User: The target is ribonuclease VapC: MITAVDSSVLLDVFLPDPDHGPASAAALRRCLAEGSLIACDVVWAEVAPRFPSEDLVRRAMGELGVAFVAQDEETALLAGSAWRAYRRAGGRRERLVPGFLVGAHARLRADRLLTRDRGFYRRWFRGLRLVEPTP
The starting minibinder is: MKTDKEVFLAMVKLNIRIMFEGKDFMKTDEYKEAIRRFREAAENGDYDGIEELLEIIKELLEKYKKSQ

Predicted structure:
Amino acid sequence: MITAVDSSVLLDVFLPDPDHGPASAAALRRCLAEGSLIACDVVWAEVAPRFPSEDLVRRAMGELGVAFVAQDEETALLAGSAWRAYRRAGGRRERLVPGFLVGAHARLRADRLLTRDRGFYRRWFRGLRLVEPTP
Amino acid sequence: MKTDKEVFLAMVKLNIRIMFEGKDFMKTDEYKEAIRRFREAAENGDYDGIEELLEIIKELLEKYKKSQ
């Protein structure tokens, strides 16, 4: 089973976050026991600035077992479609929110998405299976 | 004598180790307080403080394991 993971869950264990860390760690352990972890270029870009160097983010991702899997044309177009639905529903943001790229990538390149932001992904990516850290 | 990068990487490796070896340890008040101190030291660029906390967290983990 392939699990895509978002940046907030990764940062919960990398920083680490004393409040969210235990639940996120438990979710990551379970997802790793059931298969592999992937993260898209947006997630890597959001995580990387929290590290003092690029080498350290590569090492951290390697230690946890998170593979880099890039966006492609299909994931980009699906993200655009979800963005259009957001604007039609009254969304006022003038620029594409990165979560649309993360959700589209997970929908097409993984079996599920591990995230703390269940509401956003349920709203805009119907059919995307979600895993949520639980206390 | 460790560099800032080496200290940071050592803490990342320890946190991942704790994630797999010390899951109930992560819920203890001692761990959570040490992590709050670590994050404060990191925000302030206090790598000497981070190195000290690395050793404190290792000791807390060993005590936790012995109490199992």

Advisor: All structures and binding outcomes here are computational estimates, and none has been measured.

User: What does the binder mutation R39E do in the first round?

Advisor: Predicted affinity falls sharply. R39, in binder helix 2, rests against target L15, close to the positive R50, whereas E39 only grazes target P16 and P18. Reversing the charge might seem helpful near R50, but the lost packing, or the target's acidic D17 and D19, may matter more.

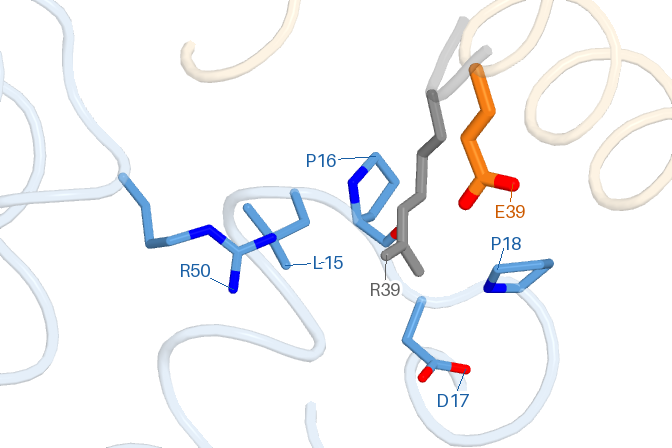
R39E beside target L15 to P18 and R50, with the old side chain gray, the new one orange and target residues blue. Here and below, any dashes link polar atoms that lie close in one sampled model; only those that persist from model to model count as bonds in the text.

User: What about F8G with L9W, in helix 1?

Advisor: Predicted affinity holds about level. Glycine gives up the ring's contacts with target F51, P52 and L56, while tryptophan keeps target L56 and R59 and adds A60 and E63. A loss and a gain may be cancelling.

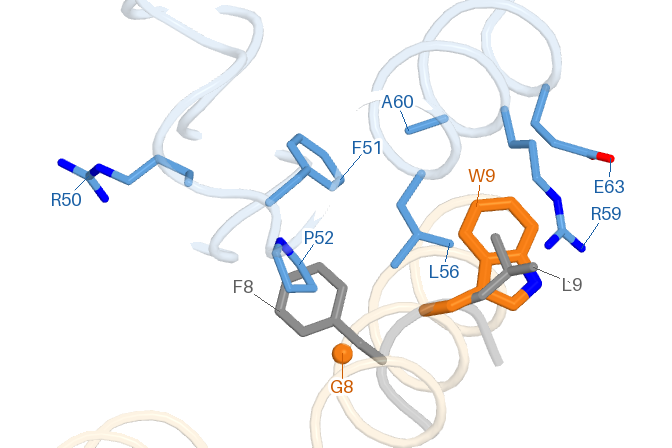
F8G and L9W with target F51, P52, L56, R59, A60 and E63.

User: And L9Y with R36T?

Advisor: There is little change in predicted affinity. Y9 retains leucine's contacts and hydrogen-bonds to target E63. In helix 2, T36 loses arginine's salt bridge to target D19 and most of its contact with P18, so one polar interaction may offset another.

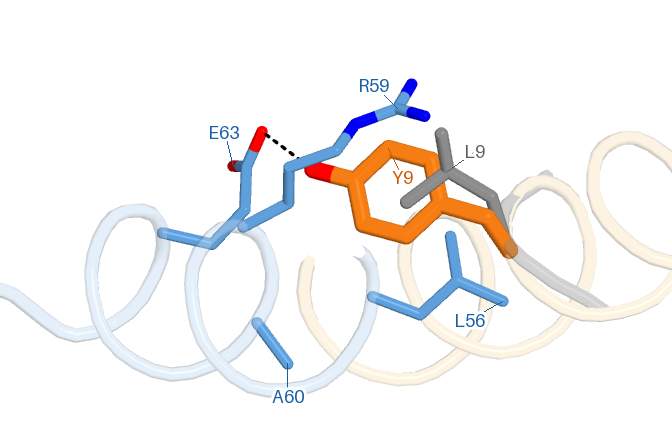
L9Y with target L56, R59, A60 and E63.

User: How do V12A and I35V fare together?

Advisor: Predicted affinity falls. V12, in helix 1, sits against target A60, but alanine only skims F14, F51 and A60. V35 meets target P16 and P18 as isoleucine does. That points toward position 12, though this round cannot separate the mutations.

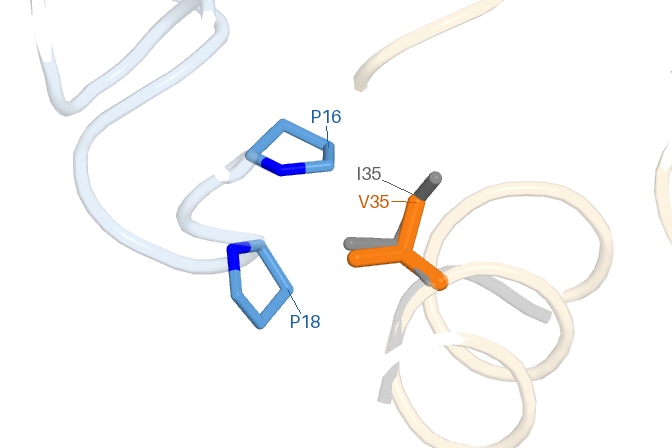
I35V with target P16 and P18.

User: Suppose I35V is paired with R39K instead?

Advisor: Predicted affinity stays about the same, so the starting sequence remains the best design so far. V35 again keeps its contacts, and K39 exchanges packing against target L15 for a salt bridge with D17. Lysine may be tolerated because it is still long and positive.

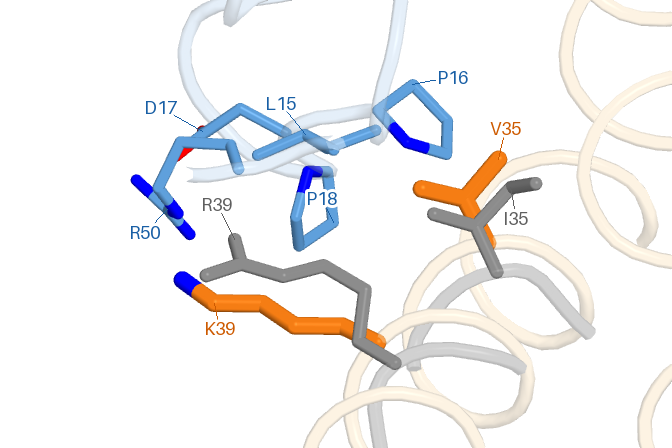
I35V and R39K with target L15 to P18 and R50.

User: What happens with M19F and F20W, in helix 1?

Advisor: The pair lowers predicted affinity. F19 keeps most of methionine's neighbours, trading target V13 for L32. W20 leaves target R29, reaches L64 and hydrogen-bonds to the backbone of E63. Contacts also shift at binder positions 8, 9 and 12, suggesting that the added bulk reseats the helix.

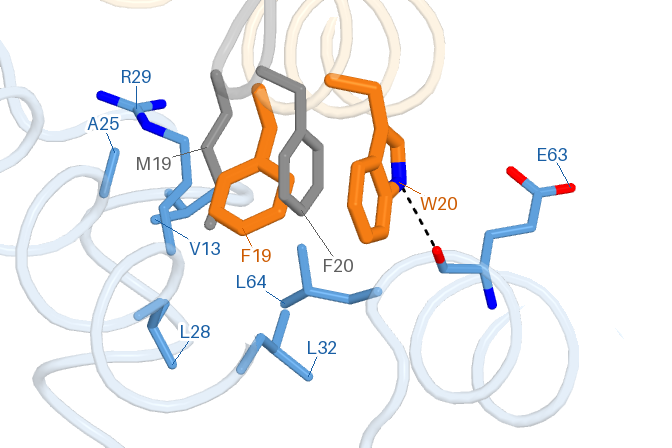
M19F and F20W with target V13, A25, L28, R29, L32, E63 and L64.

User: And L9M with A42I?

Advisor: Predicted affinity rises, making this the best design so far. M9 touches target L56 and R59 as leucine does, and I42, in helix 2, brushes target L15, where alanine has no stable contact. Binder N15 and R39 gain hydrogen bonds to the target backbone at F14 and P16, respectively. The overall fit may improve, but neither mutation can be credited alone.

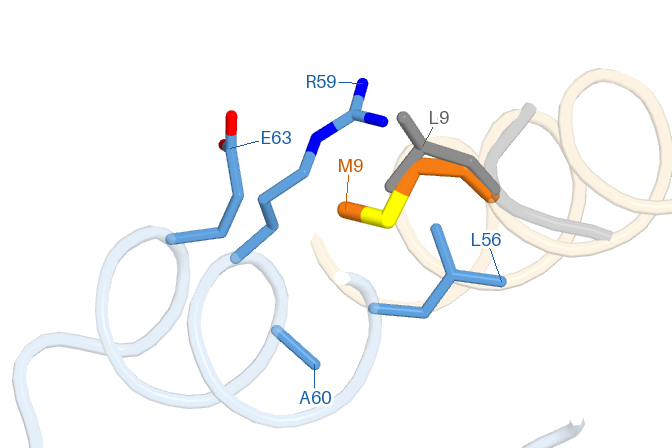
L9M with target L56, R59, A60 and E63.

User: With those carried forward, what do M19D and K32L do?

Advisor: Predicted affinity falls steeply, and the binder can no longer be placed reliably. M19 nestles among target V13, A25, L28 and L64, while K32 hardly reaches target P18. A charge in that hydrophobic patch is the likelier cause, though K32L may contribute.

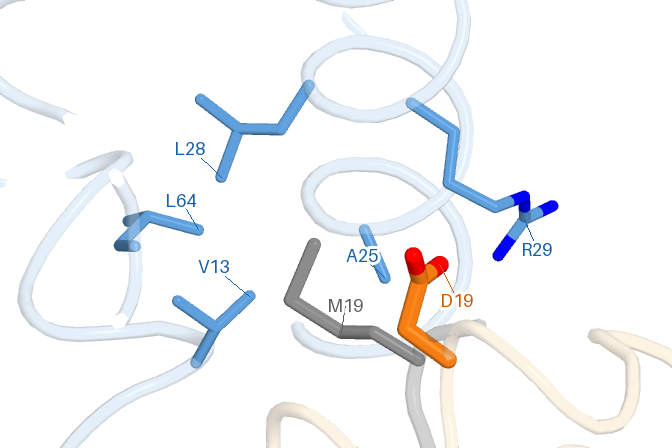
M19D overlaid on the earlier design's pose, with target V13, A25, L28, R29 and L64.

User: How about Y31M with Y47H?

Advisor: Again there is a large fall in predicted affinity, with no dependable binding arrangement. Y31, in helix 2, makes no lasting target contact, and Y47, in helix 3, only grazes target P52. The contacts do not explain this; the tyrosines may support the binder's own fold.

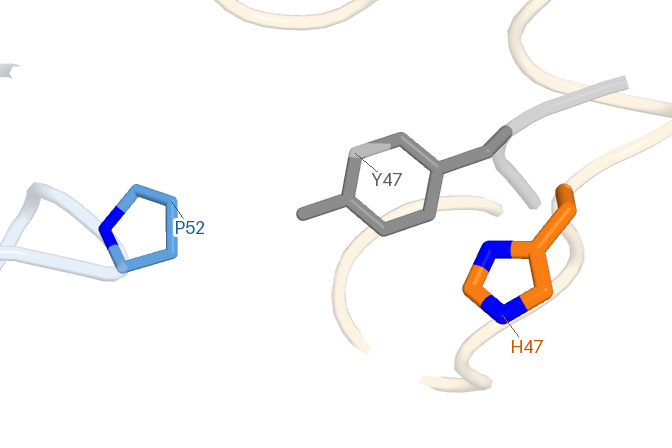
Y47H with target P52.

User: What does R39N do?

Advisor: Predicted affinity falls. Asparagine preserves the hydrogen bond to the backbone of target P16 but loses arginine's packing against L15, P16 and P18. With the glutamate and lysine rounds, this suggests that position 39 prefers a long, positive side chain.

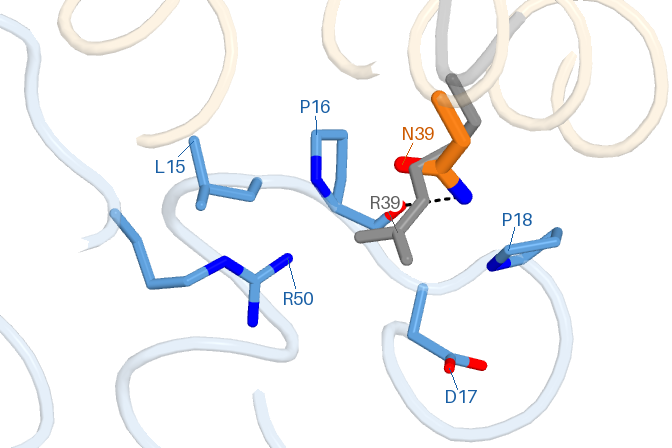
R39N with target L15 to P18 and R50.

User: And V12A by itself?

Advisor: It sharply lowers predicted affinity. In the best design so far, V12 fits against target F14, F51 and A60, while alanine just reaches A60. Binder R39 also loses its hydrogen bond to target P16. Valine's branched side chain probably fills a hydrophobic space that alanine leaves open.

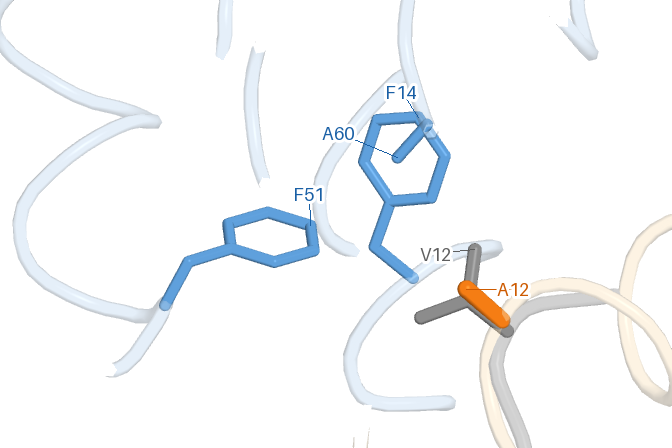
V12A with target F14, F51 and A60.

User: What comes of Y31E?

Advisor: Predicted affinity falls a long way, and the binder's placement becomes uncertain. Position 31 therefore matters by itself, despite lacking a stable target contact. A structural role for the aromatic ring would fit both rounds that replace it.

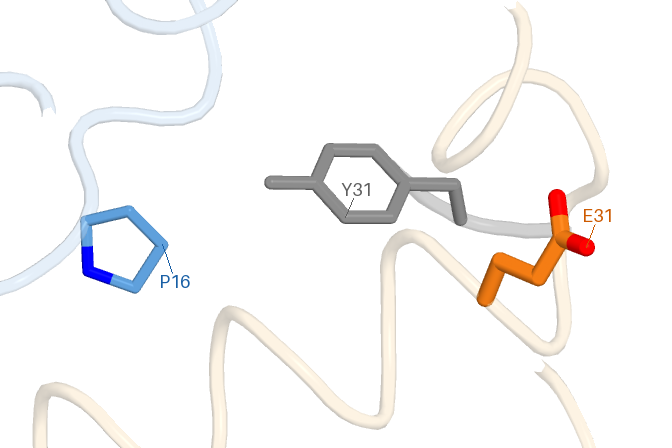
Y31E with target P16.

User: What about F20K with K23H?

Advisor: Predicted affinity rises, and both mutations join the best design so far. F20 lies against target R29 and L32, whereas K20 hydrogen-bonds to the backbone of target E63. In the binder's loop, H23 gives up lysine's contact with target R29. The new bond or reduced charge repulsion at position 23 could be responsible.

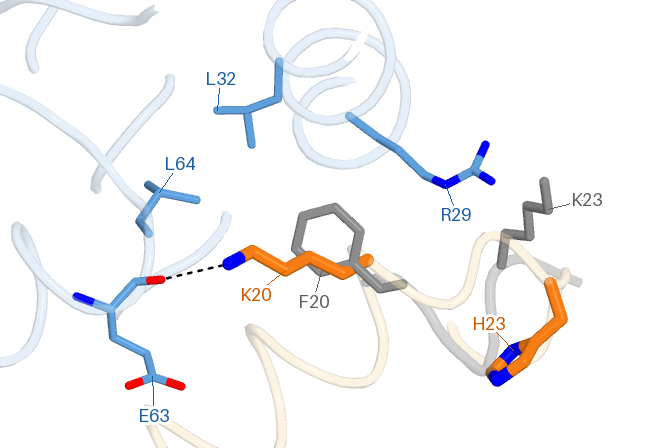
F20K and K23H with target R29, L32, E63 and L64.

User: And N15S, in helix 1?

Advisor: This raises predicted affinity and is carried forward. Asparagine leans on target P16, while serine settles against target V13 and hydrogen-bonds to its backbone. Binder M11 now meets target P16, and binder V12 gains contact with target F14. The smaller polar side chain may let the helix sit more snugly.

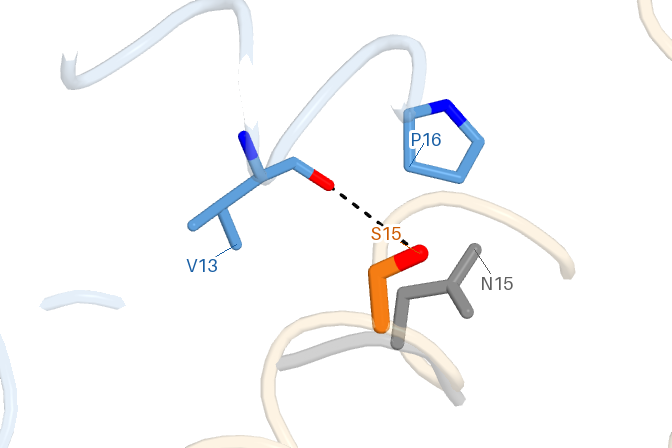
N15S with target V13 and P16.

User: How does F38L fare, in helix 2?

Advisor: Predicted affinity is essentially unchanged, so F38 stays. Its light touch on target L15 gives way to leucine's packing against P16. Either hydrophobic side chain appears adequate beside this target loop.

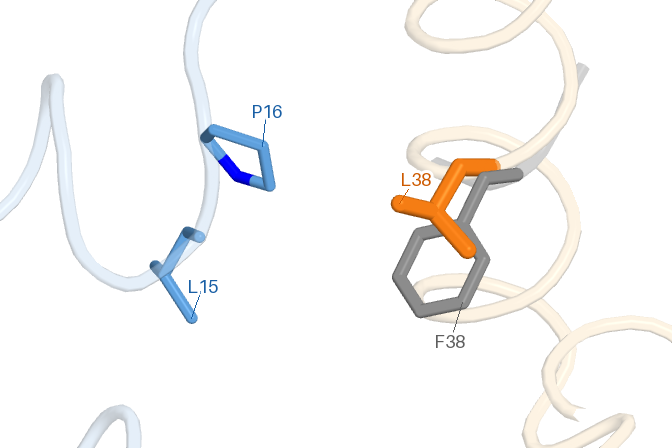
F38L with target L15 and P16.

User: What does K5R do, in helix 1?

Advisor: It leaves predicted affinity about where it is, and K5 is kept. Both side chains lie against target P52 and L56, as might be expected of two long, positive residues.

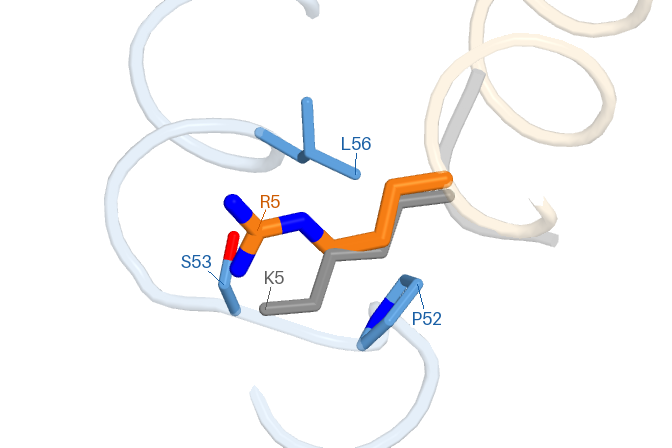
K5R with target P52, S53 and L56.

User: And M26E, in the binder's loop?

Advisor: Predicted affinity falls. Methionine covers target G21, P22 and A25, but glutamate keeps only P22, and binder S15 loses its hydrogen bond and packing with target V13. A charged group probably suits this small nonpolar surface poorly.

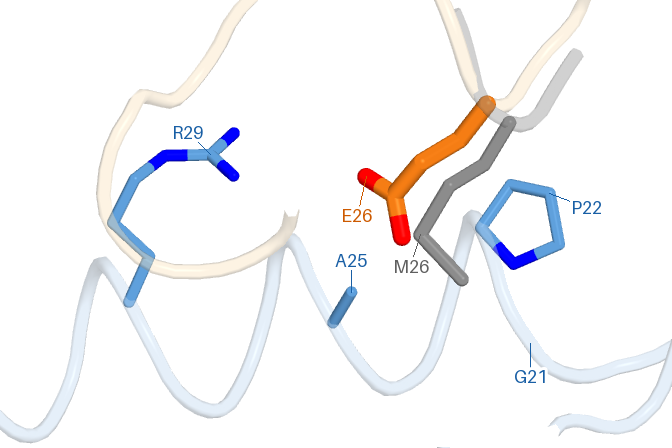
M26E with target G21, P22, A25 and R29.

User: Which design is best overall?

Advisor: The one carrying L9M, N15S, F20K, K23H and A42I. Its predicted affinity is far above the starting design's, and its interface is modelled with confidence. Its sequence is: MKTDKEVFMAMVKLSIRIMKEGHDFMKTDEYKEAIRRFREAIENGDYDGIEELLEIIKELLEKYKKSQ

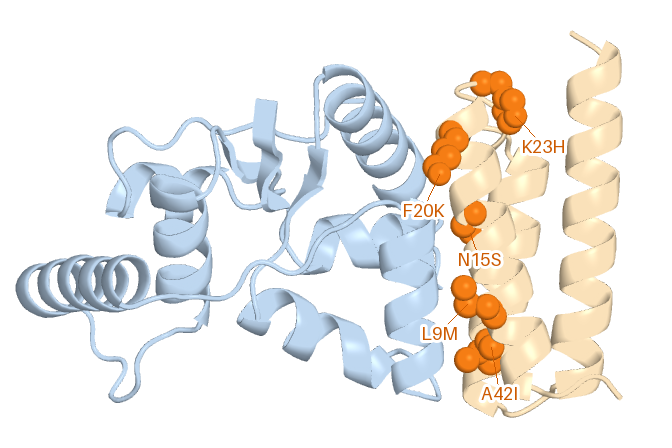
The final complex, with the target pale blue, the binder pale orange and side chains that differ from the start as orange spheres.

User: So what does this target want from a binder?

Advisor: The predictions favor a largely hydrophobic face on helix 1: binder V12 against target F14, F51 and A60, binder I16 against target F14 and L64, and binder M19 against target A25, L28 and L32. Binder F8 and M9 extend that face over target P52 and L56, with more room for variation. Polar groups fit where they reach the target backbone, as a small serine at 15 does with V13 and a long lysine at 20 does with E63, though K20 is tested only alongside H23.

Beyond that helix, they favor a nonpolar residue at binder position 26, an aliphatic one at 35 against target P16 and P18, a long positive one at 39, and keeping the tyrosine at 31. They disfavor shrinking binder position 12, enlarging 19 and 20 together, and placing acidic residues at 26, 31, 39 or, probably, 19.